Client: The target is a bacterial DUF4142 domain-containing protein.

Target sequence: MLAGCTTAQYSAPPAPQTAQSPDDLNDLELAHVAYTADNIDIQYAHLALGISENPAVREFAQTMIRDHEAVNAQALALLDKLGAQPQDNFLSRQLTEGSVKIVDELAQLRGEAFDKRYAENELAYHKAVNGLMENSFIPNIENAEVKSLFEAGLEIFKVHEGHAEMMVSALNKGY

Starting minibinder sequence: QKIEELRKALLRKFAEGLRKYKKDKSLTFDEFYEKTLKKEFEKYGVSEKDQEELLELLRRIFEGVKKND

Structure prediction before any mutation:
Amino acid sequence: MLAGCTTAQYSAPPAPQTAQSPDDLNDLELAHVAYTADNIDIQYAHLALGISENPAVREFAQTMIRDHEAVNAQALALLDKLGAQPQDNFLSRQLTEGSVKIVDELAQLRGEAFDKRYAENELAYHKAVNGLMENSFIPNIENAEVKSLFEAGLEIFKVHEGHAEMMVSALNKGY
Amino acid sequence: QKIEELRKALLRKFAEGLRKYKKDKSLTFDEFYEKTLKKEFEKYGVSEKDQEELLELLRRIFEGVKKND
């Protein structure tokens, strides 16, 4: 069970689909998960730029937008080259449902409370998705170009995870 | 795909608007929508149901933020 996605009550019975595990998703479904996950993090980052006055938090948010937009652009270009489109799935829907609640929570916070919750969410979110990418998505991807794209993305997102951990630590010290 | 792009654009404009109009305590959500979000909804061809769900979410957030200010 993933920390940022542990709310079992959000896993309402999926409408007619066969996959119930990340290991069951095909390349196009995994591409949709990544696209969705990137867009979700970009949404959190825009919210941080609208609310936070902390320069380190704002700089982190700007990096999230830049890097996740770049990865999304590469993913969409690759799928276009392959004559394919991302395919919706249970995990993409689960991530979206979770993100709606996180956005609602973050939007009601201000100052240090906002900064801490945003940073904690960024750390937990990156840990959860990076774990899925490394242990499930990448090992199961069949197309070599899609796999290479995920591998490159994971390296970037591990750097993000480290930056999020440093941000959480700094904020907990009272900054 | 169109709904995800709309959601992303809306959160950007929503957050920019919250910051821009932070001190305007009399601003209603309908006025806020007209000033910040309406053009984004017009730009994307999403279903009327999806538009209403997104607006309801943003309205709830806006009202919650205003109450805590």

Consultant: All structures and binding outcomes here are computational predictions, not assay results.

Client: How does a variant with asparagine in place of binder Arg7 and threonine in place of Arg19 compare with the start?

Consultant: It is predicted to bind more weakly, so the start stays. In helix 1, Arg7 lies against target Gln43, while Arg19 hydrogen-bonds to the target backbone at Gly50 and Ser52. Shorter side chains may not reach, but the variant cannot be placed reliably.

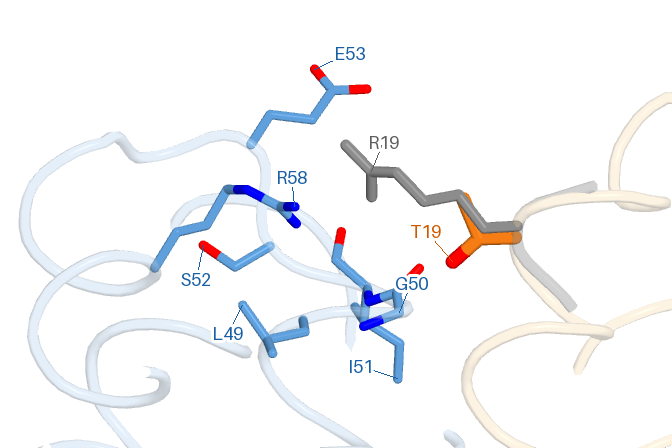
Threonine (orange) in place of Arg19 (gray), overlaid on the earlier pose, with target Gly50, Ser52 and Arg58 in blue. Dashes in these pictures mark polar contacts in a single prediction; the description keeps to bonds found in a majority of the models.

Client: Leucine in place of Phe14, with tyrosine in place of Leu57: gain, loss or neutral?

Consultant: A predicted gain, and both carry forward. In helix 3, Leu57 meets target Val100, whereas tyrosine also reaches Val103, plausibly covering more hydrophobic surface. Neither residue at binder position 14 has a steady target contact, though that substitution could contribute indirectly.

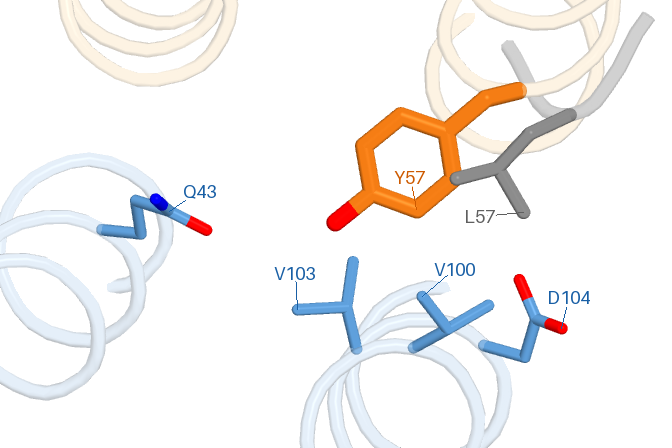
Tyrosine in place of Leu57, with target Val100 and Val103.

Client: Would binding suffer with leucine in place of both Lys8 and Arg19?

Consultant: Yes, predicted binding suffers, and both are dropped. Lys8, in helix 1, hydrogen-bonds to target Asn39, and Arg19 now to the backbone of target Leu49. Leucine side chains can form neither bond, a possible cause, although the variant's placement is uncertain.

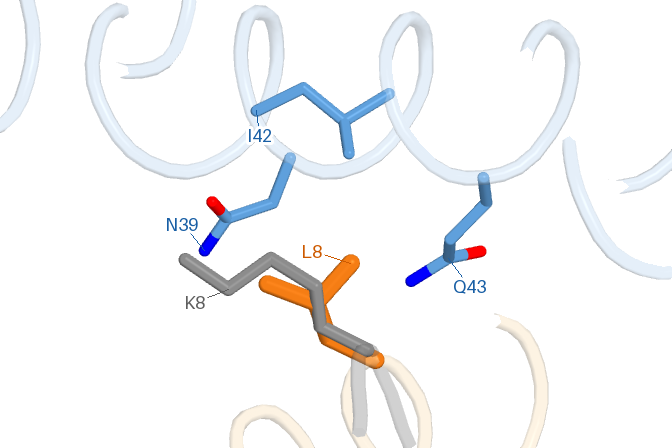
Leucine in place of Lys8, with target Asn39 and Ile42.

Client: How does isoleucine in place of Glu4, with lysine in place of Leu11, compare?

Consultant: Modelled binding is far weaker than for the best design so far, with no dependable pose. In helix 1, Glu4 hydrogen-bonds to target His32 and Thr36, and Leu11 rests against target Gln43. Either losing those bonds or burying a charge could be responsible.

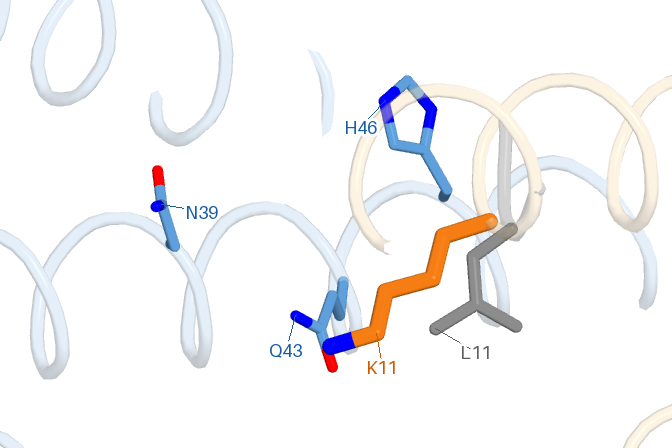
Lysine in place of Leu11, overlaid on the earlier pose, with target Gln43 and His46.

Client: How would you label phenylalanine in place of Lys8?

Consultant: A large predicted loss. Lysine bonds to target Asn39 and lies against Ile42. A rigid, nonpolar ring probably fits that partly polar site poorly, though the variant has no trustworthy placement to show it.

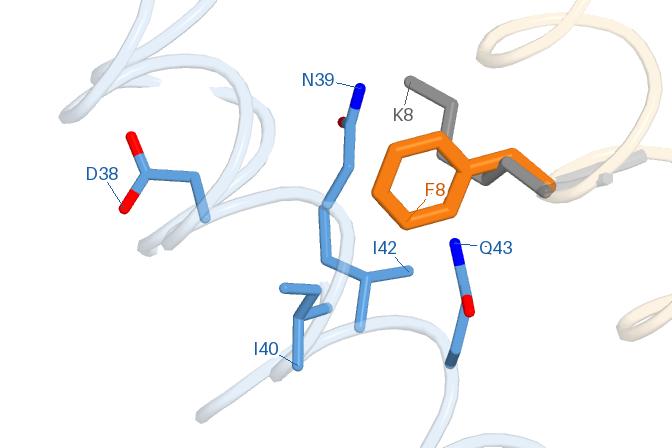
Phenylalanine in place of Lys8, overlaid on the earlier pose, with target Asn39 and Ile42.

Client: Would aspartate in place of Glu4 hurt binding?

Consultant: No, it is expected to hold about steady, and Glu4 stays. The shorter aspartate only grazes target His32 and Thr36, suggesting that glutamate's hydrogen bonds to them are dispensable.

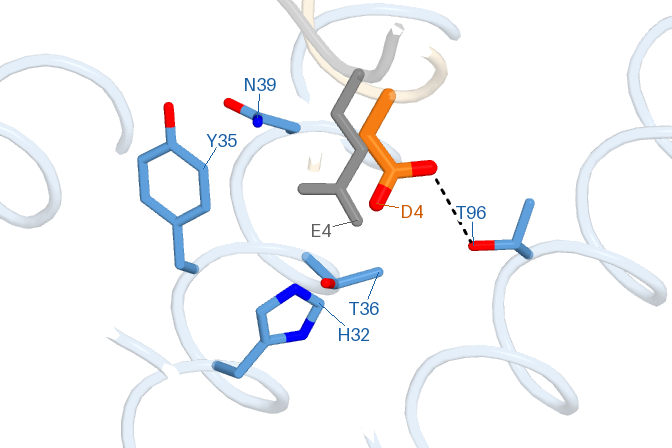
Aspartate in place of Glu4, with target His32 and Thr36.

Client: How does the variant with phenylalanine in place of Leu11 bind?

Consultant: Far more tightly in the prediction, making it the best design so far. Leucine contacts only target Gln43, while phenylalanine also reaches His46 and Val103. The larger ring seems to fill space that leucine leaves open. Binder Asn68 also gains a hydrogen bond to target Gln108.

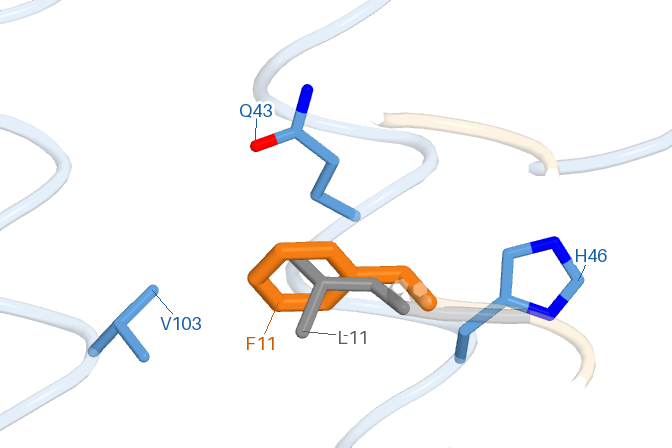
Phenylalanine in place of Leu11, with target Gln43, His46 and Val103.

Client: Is lysine in place of Arg12 a gain, a loss or neutral?

Consultant: Neutral, as computed, so Arg12 stays. Both long, positive side chains lean from helix 1 onto target His46, so arginine's particular tip appears unnecessary.

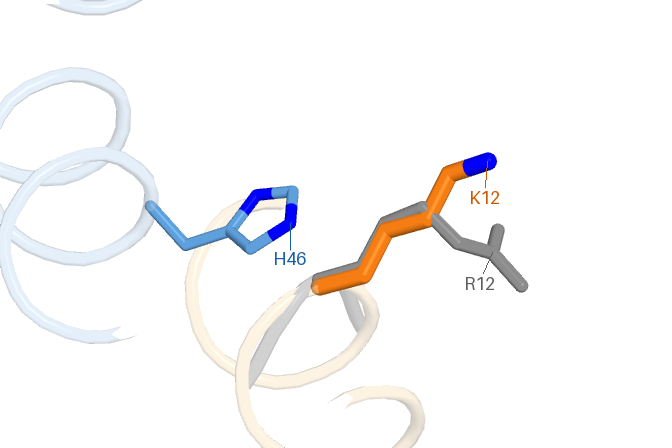
Lysine in place of Arg12, with target His46.

Client: Would binding now suffer with phenylalanine in place of Lys8 and methionine in place of Asp50?

Consultant: Yes, predicted binding suffers greatly, and no reliable pose emerges. Lys8 here touches target Ile42, while Asp50, in helix 3, has no steady target partner. Phenylalanine is the likelier cause, given its earlier result alone.

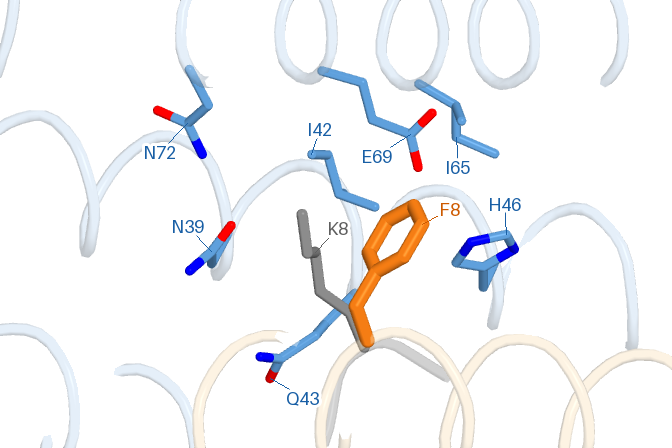
Phenylalanine in place of Lys8, overlaid on the earlier pose, with target Asn39, Ile42 and Glu69.

Client: How does valine in place of Ile3 compare?

Consultant: It is predicted to bind much as the best design so far does, and Ile3 stays. Neither side chain at this helix 1 position steadily contacts the target, so trimming it presumably matters little.

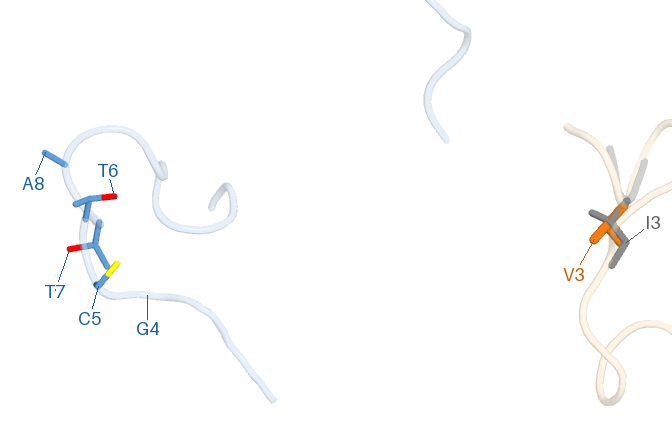
Valine in place of Ile3, with target Cys5 and Thr6.

Client: What label fits phenylalanine in place of Glu5, with lysine in place of Tyr57?

Consultant: A large computed loss. Glu5's hydrogen bond from helix 1 to target Tyr35 gives way to a glancing touch. Lys57 trades tyrosine's contacts with target Val100 and Val103 for a salt bridge to Asp104. That pairing apparently cannot compensate, but either substitution could drive the loss.

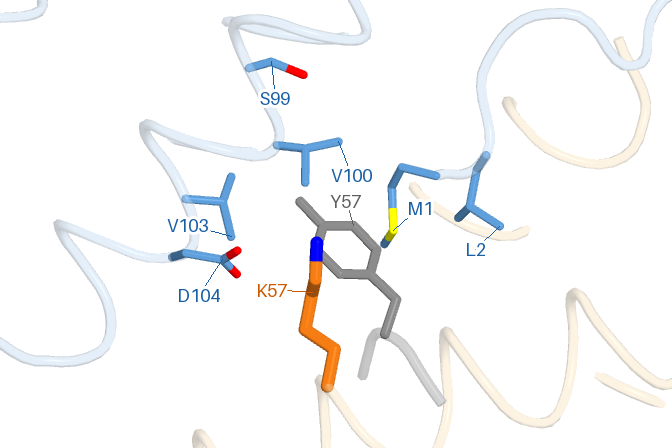
Lysine in place of Tyr57, with target Val100, Val103 and Asp104.

Client: Would glutamine in place of Glu4, with alanine in place of Gly64, weaken binding?

Consultant: No, predicted binding improves, and both carry forward. Glutamine keeps the contacts with target Tyr35 and Thr36 and adds a hydrogen bond to Asn39. Ala64 retains a backbone bond to target Arg110 and adds contact with Ala107. Alanine may also stabilize helix 3, but neither substitution can be credited alone.

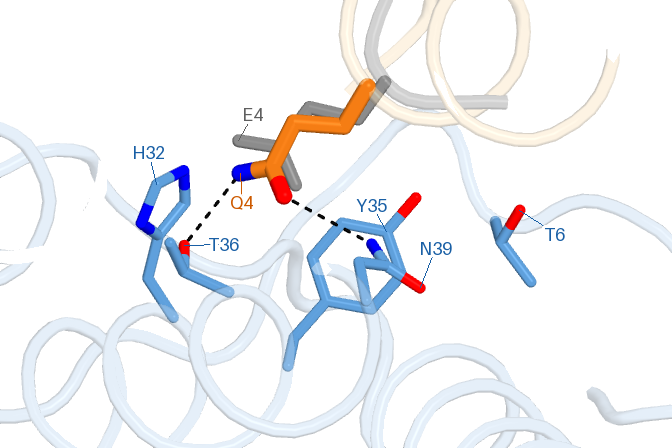
Glutamine in place of Glu4, with target Tyr35, Thr36 and Asn39.

Client: How does this design bind with leucine back in place of Phe11?

Consultant: Far more weakly, by prediction. Leucine touches target Gln43 and His46 but misses Val103. The binder shifts, and its Gln4 loses target Thr36, suggesting that the ring helps seat the whole helix.

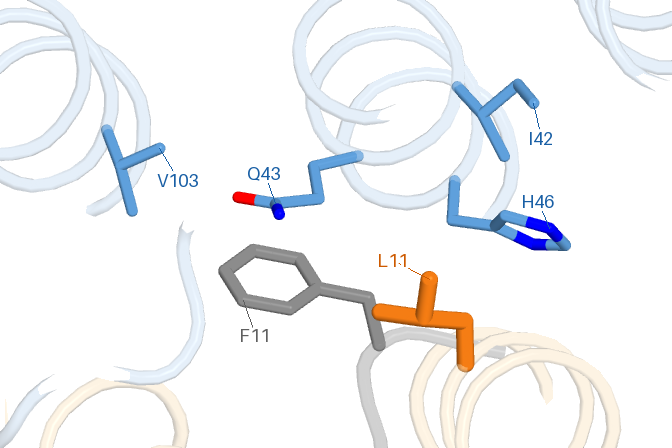
Leucine in place of Phe11, with target Gln43, His46 and Val103.

Client: Gain, loss or neutral for asparagine in place of Lys8?

Consultant: Predicted neutral, so Lys8 stays. Asparagine gives up contact with target Ile42 and the salt bridge lysine now makes to Glu69, but hydrogen-bonds to target Asn39 and Gln43. Polarity may matter more here than charge.

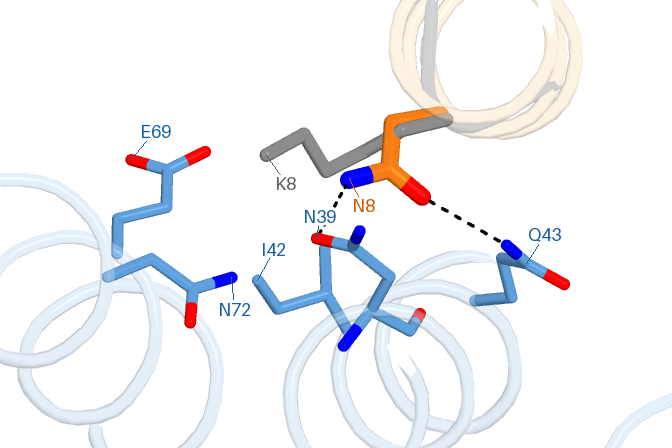
Asparagine in place of Lys8, with target Asn39, Gln43 and Glu69.

Client: Would binding suffer with asparagine in place of binder Asp69?

Consultant: No, it is expected to stay about level, and Asp69 remains. Either residue in this terminal loop only brushes target Arg110, so the charge seems to contribute little.

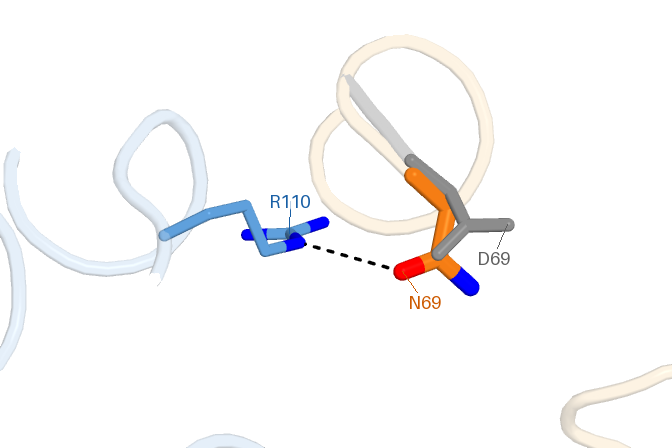
Asparagine in place of Asp69, with target Arg110.

Client: How does alanine in place of Lys8, with tyrosine in place of Ala15, compare?

Consultant: Modelled binding is far weaker. Ala8 loses target Ile42 and Glu69 and scarcely reaches Asn39. Further along helix 1, Tyr15 keeps alanine's contact with target His46 and adds Leu47, but the binder shifts. Lost polar bonds, added bulk or both could be responsible.

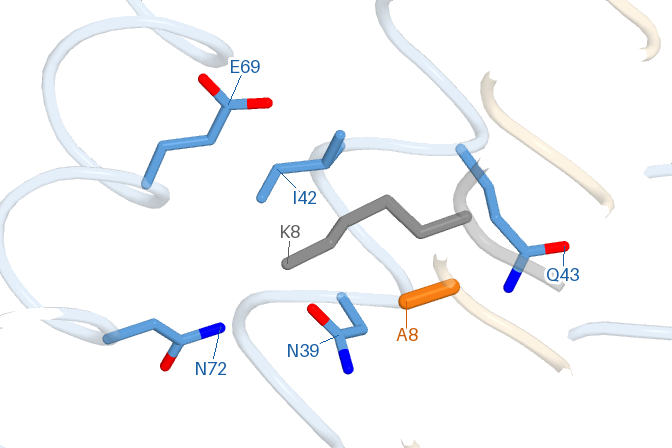
Alanine in place of Lys8, with target Asn39, Ile42 and Glu69.

Client: How would you label histidine in place of Phe11?

Consultant: A predicted loss. Histidine keeps target Gln43 and His46 but, like leucine, misses Val103. A smaller, more polar ring appears insufficient.

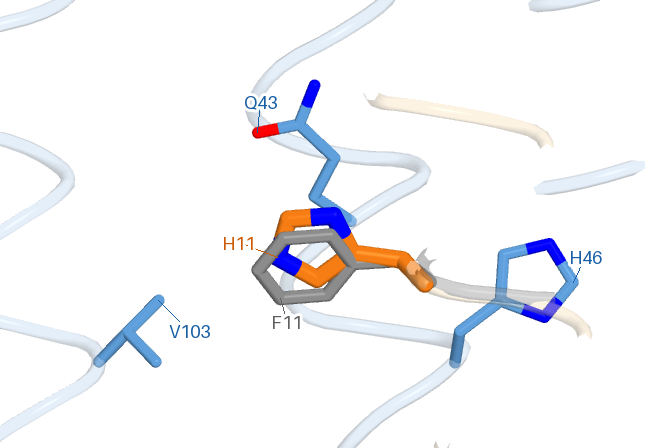
Histidine in place of Phe11, with target Gln43, His46 and Val103.

Client: Which design is best overall?

Consultant: The one carrying Gln4, Phe11, Leu14, Tyr57 and Ala64. It is predicted to bind far better than the start, with a confidently modelled interface.

Its sequence: QKIQELRKALFRKLAEGLRKYKKDKSLTFDEFYEKTLKKEFEKYGVSEKDQEELLEYLRRIFEAVKKND

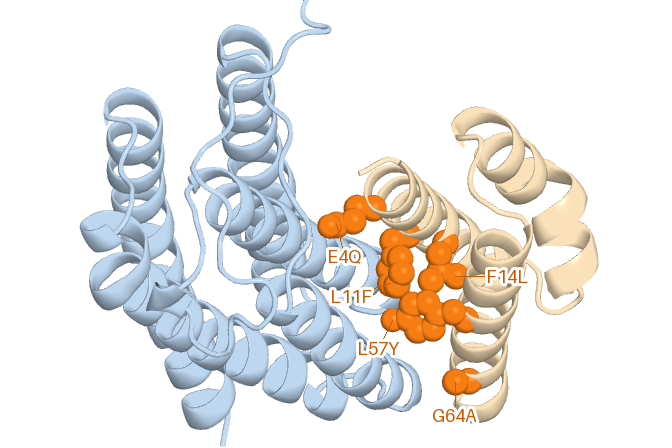
The final complex, with the target pale blue, the binder pale orange and side chains that differ from the start as orange spheres.

Client: What does this target want from a binder?

Consultant: The predictions most clearly favor phenylalanine at binder position 11, spanning target Gln43, His46 and Val103. At position 8 they favor a polar side chain, lysine or asparagine, beside target Asn39.

With less certainty, because the substitutions come in pairs, they favor tyrosine at 57 over target Val100 and Val103, glutamine at 4 bonding to target Thr36 and Asn39, and alanine at 64 against target Ala107. The same caution applies to keeping Arg19, which bonds to the target backbone.

They argue against leucine or histidine at 11 and phenylalanine at 8. Every variant with a nonpolar residue at 8 fares worse, as do the paired variants placing lysine at 11 or 57.